Biochemist: A phenylalanine on a loop stands out at this site on bacterial phosphoglycolate phosphatase. We start with an 84-residue minibinder.

The target: MNILNNKNYKAILWDNDGILVNTEQWYYKATLEAFASFSIKLSSDDFYTYFLEGSSGTSVYASLHGLSESNIASLKQKRNELYNEYLSKEDIVIEGVKETLEKLKSNYVMAIVTSSRKSHFETIHNRTGLLKYFNFVITREDYAFSKPSPEPYLTAANRSGFNIEECVAIEDSPRGLLAAKAASIDCIVIPNQLTKKADFNGATYKLENITDIPSVLLPNNE

The starting binder: MKRKKFKKLAEQAYQQLLYEAQQFVSRGKSPKVLAVLYKDFYNEMKEYGKEYGIPESEVEKVFEEMVKEIEKALEEEKRKKKKR

The two are predicted to dock like this:
């Protein structure tokens, strides 16, 4: 076994999108429809090019298509309204999440570290039943700059009351891995359909499925 | 005090902006895309500078230095990539 079982983690800092909930398909659909309302066609290739690894994609793409600052603001508002509507109607919990959280809840302080604003986060989790597993949540309002800035994870580690080396992050994306590494926090990565070809060099563990996390973090019976 | 907090925020902003610029460059995007990215980031920094009571001219100078360092880093990466 090449897993280091001598780590004494006390806190697990969970990414939300792509780890707990499968929200990216609805963000894509809402973004596509918002651009269409301004007569701008957003191809799937352009979506992957401009939107996957940064927070500026909507502004950049809209500006390149000649939208004014006020129209960009309106487009973002429309996208957010559509996205919230989809999240309120769809079953978005990723398979295996609930059983994994059940196995871990008695051993760890657990927090969510999300790029979502509080209102979007509340819409996401209105029907998931997952928040009972978590001691606190870090939302977009709690920090100035998003991942890959270390700030979201440093904020979470500080609020957990544990040292950096006692925390482990769970991520699905290169920018999330970079944020955890910049914070000097160990990171487990679980790539998904959108991120599986990305470079995850420097991850503490790379797992295929969220249900594998207990085998890494909890002592086995052997 | 307020200036120390703004300098810490600027350091974090540098790392974030560099990462996003690197992603666009790796995907072959032109300087026009980067210019739009920089403008968007500057507008966010202005709002945070206003929150901390930092004069806009000082925010602008900090941002201009940030972009210069980012462009230098991007050029070095391009040179190393072409060397192979």
């Amino acid at each position: 076994m090449n897993i280091l079982n001598n780590k004494n983690y006390k806190a697990i800092l969970w990414d939300n999108d792509g780890i707990l909930v499968n929200t990216e398909q609805w963000y894509y659909k809402a973004t596509l429809e918002a651009f269409a309302s301004f007569s701008i066609k957003l191809s799937s290739d352009d979506f992957y090019t401009y939107f996957l690894e940064g927070s500026s994609g909507t502004s950049v793409y809209a500006s390149l298509h000649g939208l004014s600052e006020s129209n960009i603001a309106s487009l973002k508002q429309k996208r957010n309204e559509l996205y919230n509507e989809y999240l309120s109607k769809e079953d978005i919990v990723i398979e295996g999440v609930k059983e994994t959280l059940e196995k871990l809840k008695s051993n760890y302080v657990m927090a969510i570290v999300t790029s979502s604003r509080k209102s979007h986060f509340e819409t996401i989790h209105n029907r998931t039943g997952l928040l009972k597993y978590f001691n606190f949540v870090i939302t977009r309002e709690d920090y100035a700059f998003s991942k890959p800035s270390p700030e979201p994870y440093l904020t979470a580690a500080n609020r957990s009351g544990f040292n950096i080396e006692e925390c482990v992050a769970i991520e699905d994306s290169p920018r999330g891995l970079l944020a955890a590494k910049a914070a000097s926090i160990d990171c487990i990565v679980i790539p998904n359909q959108l991120t599986k070809k990305a470079d995850f060099n420097g991850a503490t563990y790379k797992l295929e499925n969220i249900t594998d996390i207990p085998s890494v973090l909890l002592p086995n019976n052997e | 005090m307020k200036r120390k907090k703004f300098k810490k925020l600027a350091e974090q902003a540098y790392q974030q902006l560099l990462y996003e610029a690197q992603q666009f460059v790796s995907r072959g995007k032109s300087p026009k895309v980067l210019a739009v990215l920089y403008k968007d980031f500057y507008n966010e920094m202005k709002e945070y500078g206003k929150e901390y009571g930092i004069p806009e001219s000082e925010v602008e100078k900090v941002f201009e230095e940030m972009v210069k360092e980012i462009e230098k880093a991007l050029e070095e990466e391009k040179r190393k990539k072409k060397k192979r």

How do they meet?

Structural biologist: All the structures and binding effects here come from computation, not from measurements at the bench. Two binder helices flank that phenylalanine, target F145. The first also lies along target E53 to S56, while the second reaches target V60 and L64.

Biochemist: The first step is Q to E at position 16 with E to R at position 44. What happens?

Structural biologist: It ranks better and becomes the parent sequence, the design that further substitutions build on. In the first helix, E16 stays against target F145 but trades a hydrogen bond to the S146 backbone for one to S55. In the second, R44 bonds to target S56, where E44 had no lasting contact, despite lying near the positive target R140. Either substitution could be responsible.

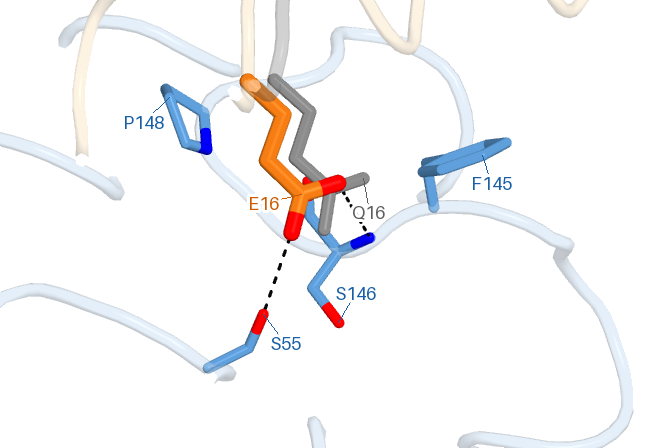
Q to E at position 16, with the old side chain gray, the new one orange, and target S55, F145, S146 and P148 blue. Dashes in these pictures mark polar contacts in a single prediction; the text follows the consensus of the predictions, so the two can differ.

Biochemist: What about E to N at position 20, R to Y at 27, D to N at 40 and F to V at 41?

Structural biologist: Predicted binding is far weaker, so the parent sequence stays. The original residues hydrogen-bond to target T49, S55, S56 and S59 and rest against F145. The variant cannot be placed reliably on the target, so contacts cannot show which substitution matters.

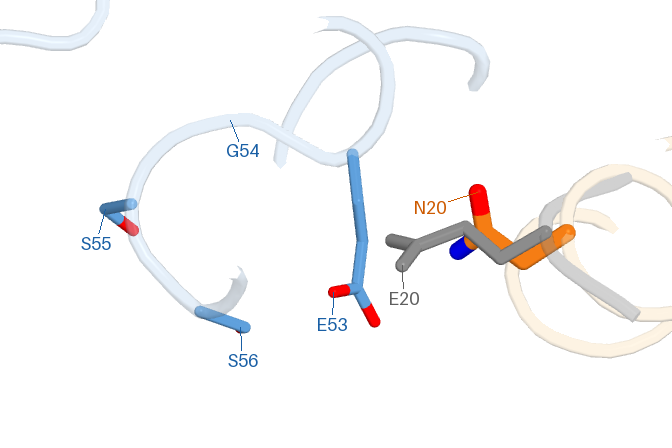
E to N at position 20, beside target E53 to S56.

Biochemist: And Y to W at position 19 with D to E at position 40?

Structural biologist: The pair is expected to help and is kept. W19 covers target E53, P148, R175 and L178 as tyrosine did, now bonding to the E53 backbone. E40 keeps the hydrogen bond to target S59 but drops the one to S56. The broader ring may suit that patch, though its effect isn't isolated.

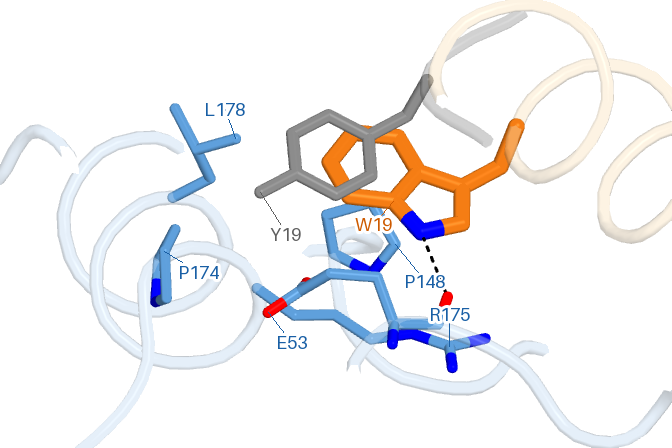
Y to W at position 19, among target E53, P148, R175 and L178.

Biochemist: Next is E to Y at position 16 with N to Q at position 43.

Structural biologist: That ranks far worse and is dropped. Y16 touches target S55, F145, S146 and P148, whereas E16 has no steady contact in this parent's model. However, Q43 loses the hydrogen bond to target E69, and binder W19 no longer rests on target E53. The new ring may crowd the tryptophan.

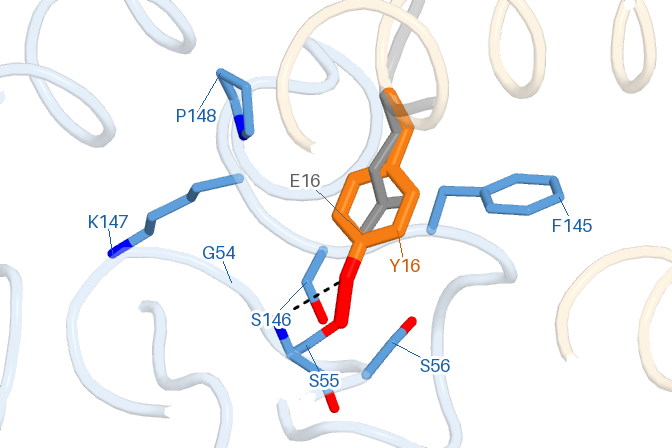
E to Y at position 16 near target S55, F145 and P148, with the old binder overlaid on the new pose.

Biochemist: How about Q to N at position 12, V to L at 36 and M to F at 45?

Structural biologist: The predicted effect is positive, and all three carry forward. N12 gives up target A144 but keeps F145, L36 extends from target V60 to S63 and L64, and F45 newly grazes F145. Binder L9 and A13 also settle against F145. No single substitution can take the credit.

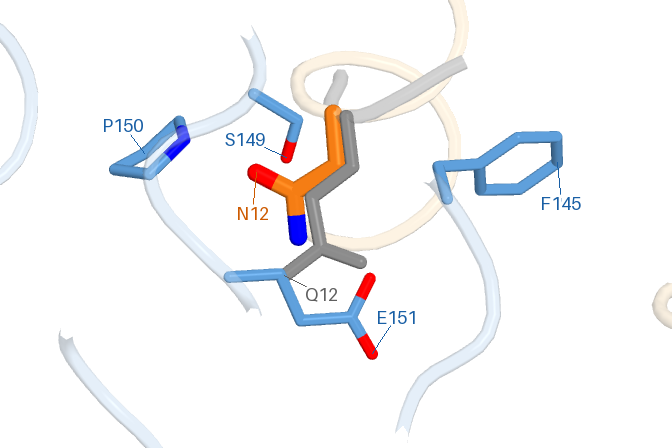
Q to N at position 12 near target F145, S149 and E151, with the old binder overlaid on the new pose.

Biochemist: Then E to W at position 20, L to K at 37 and Y to K at 48?

Structural biologist: They are expected to hurt, and none is kept. W20 lies against target Y50 and E53 but gives up glutamate's hydrogen bonds to S55 and S56, a plausible cost. K37, like leucine, only brushes the target, while binder K48 keeps target A144 and loses F145.

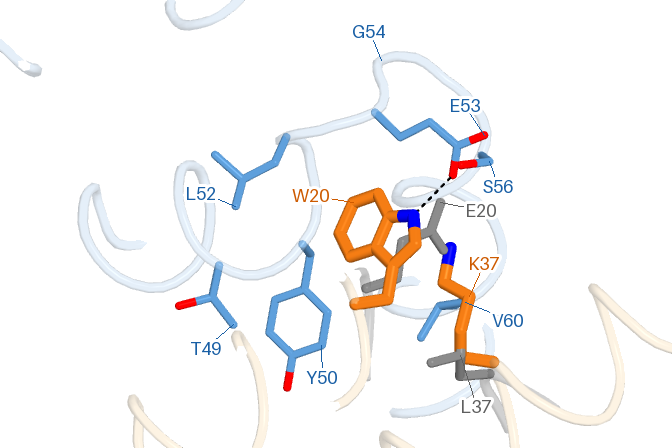
E to W at position 20 and L to K at 37, with target Y50, E53, S56 and V60.

Biochemist: What does Q to A at position 15 do?

Structural biologist: Predicted binding is stronger, so A15 joins the parent sequence. Both residues touch target S149, and the contacts don't explain the gain. Alanine's preference for helices may contribute.

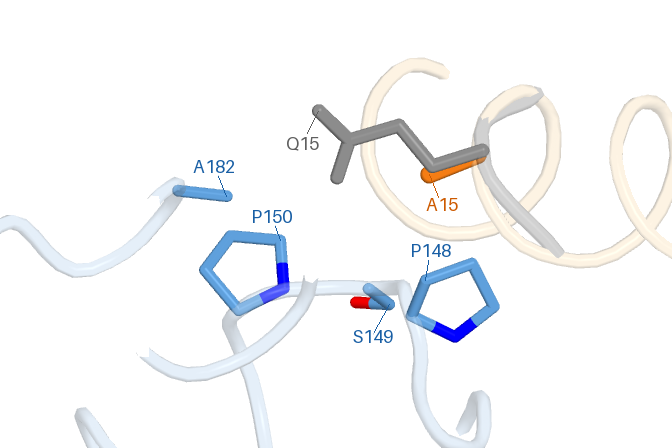
Q to A at position 15, beside target P148, S149 and P150.

Biochemist: And E to R at position 16?

Structural biologist: It ranks about the same, so E16 stays. Arginine keeps target F145 and S146, loses the S55 bond and forms a salt bridge with E53, but sits near the positive R175. Those effects may cancel, suggesting that negative charge isn't essential here.

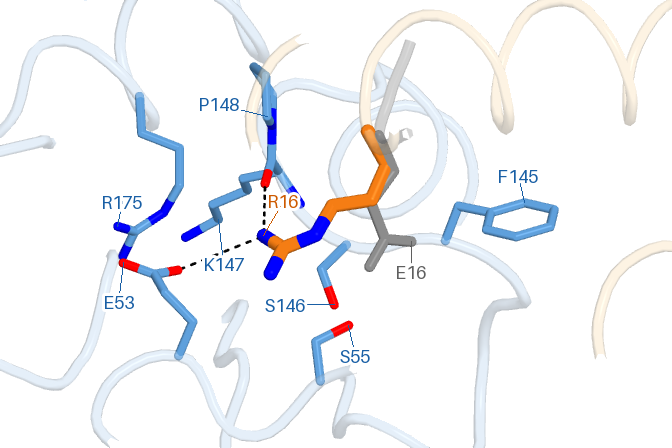
E to R at position 16, among target E53, F145, S146 and R175.

Biochemist: What about L to Y at position 37?

Structural biologist: The predicted effect is strongly negative, and leucine remains. It only skims target S56 and V60, while tyrosine presses on both. Meanwhile binder W19 loses its packing and backbone bond with target E53, and binder E20 its bond to S56. The extra bulk probably disturbs how the neighbouring helix sits.

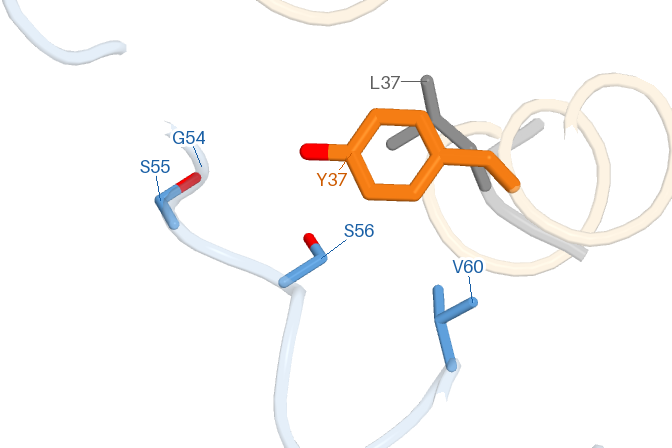
L to Y at position 37, beside target S56 and V60.

Biochemist: And V to A at position 33?

Structural biologist: This step ranks better and is kept. Valine touches target L64, whereas alanine touches Y50 too. Binder F24 also reaches target V60, and binder R27 forms a salt bridge with target D45. A smaller side chain may let this end of the binder sit closer.

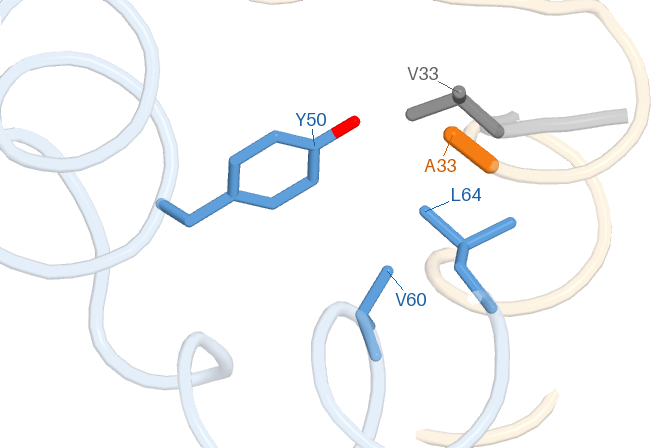
V to A at position 33, with target Y50, V60 and L64.

Biochemist: How does R to H at position 27 fare?

Structural biologist: Predicted binding is essentially unchanged, so the parent sequence stands. Histidine replaces the salt bridge to target D45 with a hydrogen bond, keeps target Y48 and loses T49. Either polar side chain seems to serve.

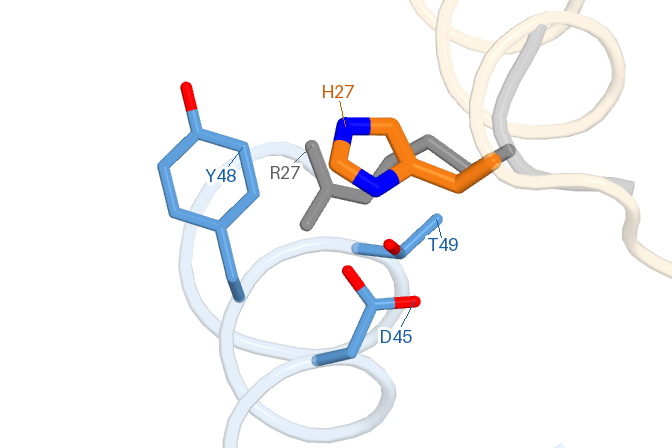
R to H at position 27, beside target D45, Y48 and T49.

Biochemist: Then F to Y at position 24 with Y to K at position 48?

Structural biologist: The predicted effect is neutral, and neither is adopted. Y24 meets target T49, Y50 and V60 just as phenylalanine does, and binder position 48 still touches target A144, which may explain the tolerance.

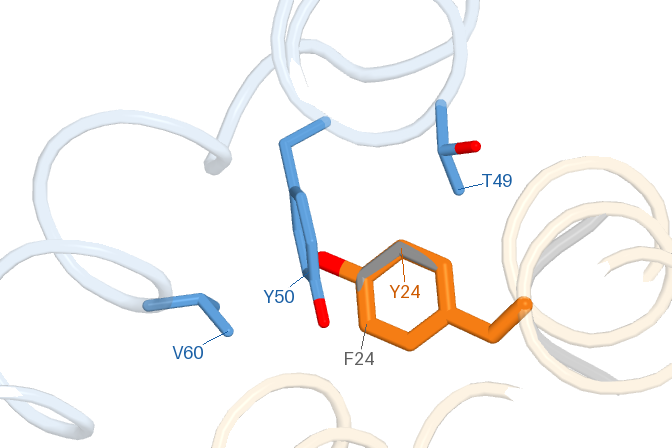
F to Y at position 24, against target T49, Y50 and V60.

Biochemist: What about F to L at position 24, R to H at 27, G to S at 49 and Y to L at 52?

Structural biologist: Together they are expected to help, and all four carry forward. L24 keeps only target Y50, while H27 hydrogen-bonds to target D45 and T49 without arginine's salt bridge. Binder E16 and E20 gain salt bridges to target R175. Binder positions 49 and 52 have no lasting target contact before or after, though replacing glycine might steady the helix. Histidine alone was neutral, which points to the other substitutions or the combination.

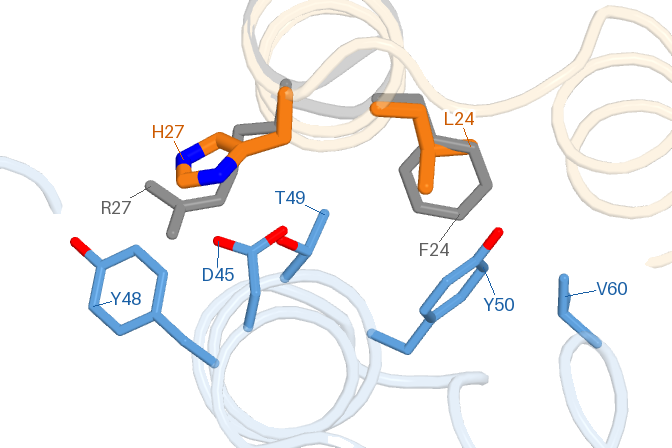
R to H at position 27 and F to L at 24, with target D45, Y48, T49 and Y50.

Biochemist: And L to V at position 36?

Structural biologist: The ranking hardly moves, so leucine stays. Valine keeps target L64 and trades S63 for V60. This hydrophobic patch appears to accept either.

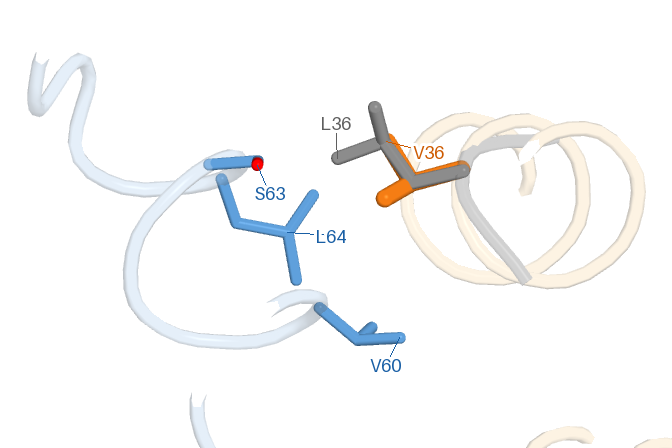
L to V at position 36, beside target V60, S63 and L64.

Biochemist: What of A to L at position 33, L to F at 37 and Y to I at 48?

Structural biologist: Predicted binding is much weaker, and the set is discarded. L33 keeps target Y50 and L64, F37 leans more firmly on V60, and I48 adds F145. Yet binder W19 loses its hold on target E53. That resembles the result with tyrosine at 37 and suggests crowding, though the three effects can't be separated.

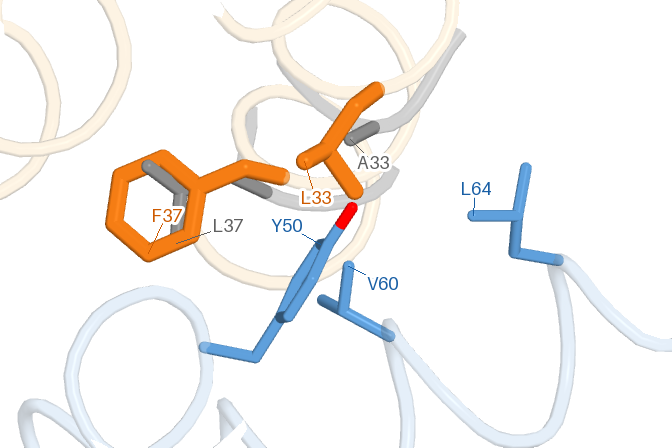
A to L at position 33 and L to F at 37, with target Y50, V60 and L64.

Biochemist: Which design comes out best overall?

Structural biologist: The parent sequence from the step that brings in L24, H27, S49 and L52. It ranks far better than the start, and its interface is predicted with confidence.

Its sequence: MKRKKFKKLAENAYAELLWEAQQLVSHGKSPKALALLYKEFYNRFKEYSKELGIPESEVEKVFEEMVKEIEKALEEEKRKKKKR

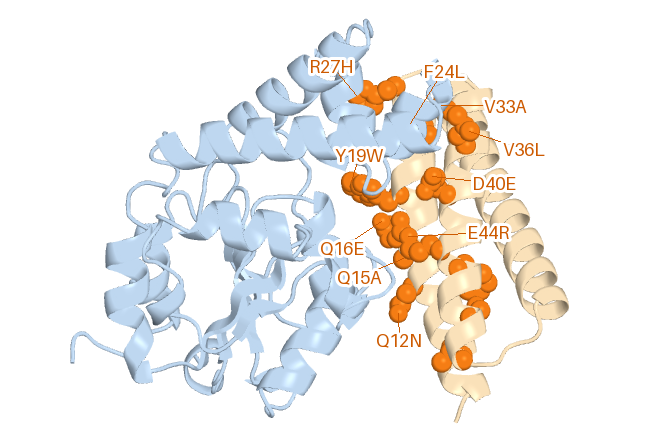
The final complex, with the target pale blue, the binder pale orange and side chains that differ from the start as orange spheres.

Biochemist: So what does this target want from a binder?

Structural biologist: The predictions favor a hydrophobic surround for target F145, supplied by binder L9, A13, F41 and F45, and a broad aromatic at binder position 19 across target E53, P148, R175 and L178. Around target S55, S56 and S59 they favor polar side chains, here binder E16, E20, E40 and R44. Binder position 27 suits a hydrogen-bond donor facing target D45, position 36 an aliphatic residue, and positions 15 and 33 alanine.

They argue against aromatic bulk at binder position 37. Less certainly, since those substitutions come in groups, they disfavor tyrosine at 16 and replacing E20. Several designs that add local contacts while loosening binder W19 from target E53 rank far worse, so a larger side chain is best judged by what happens across the whole interface.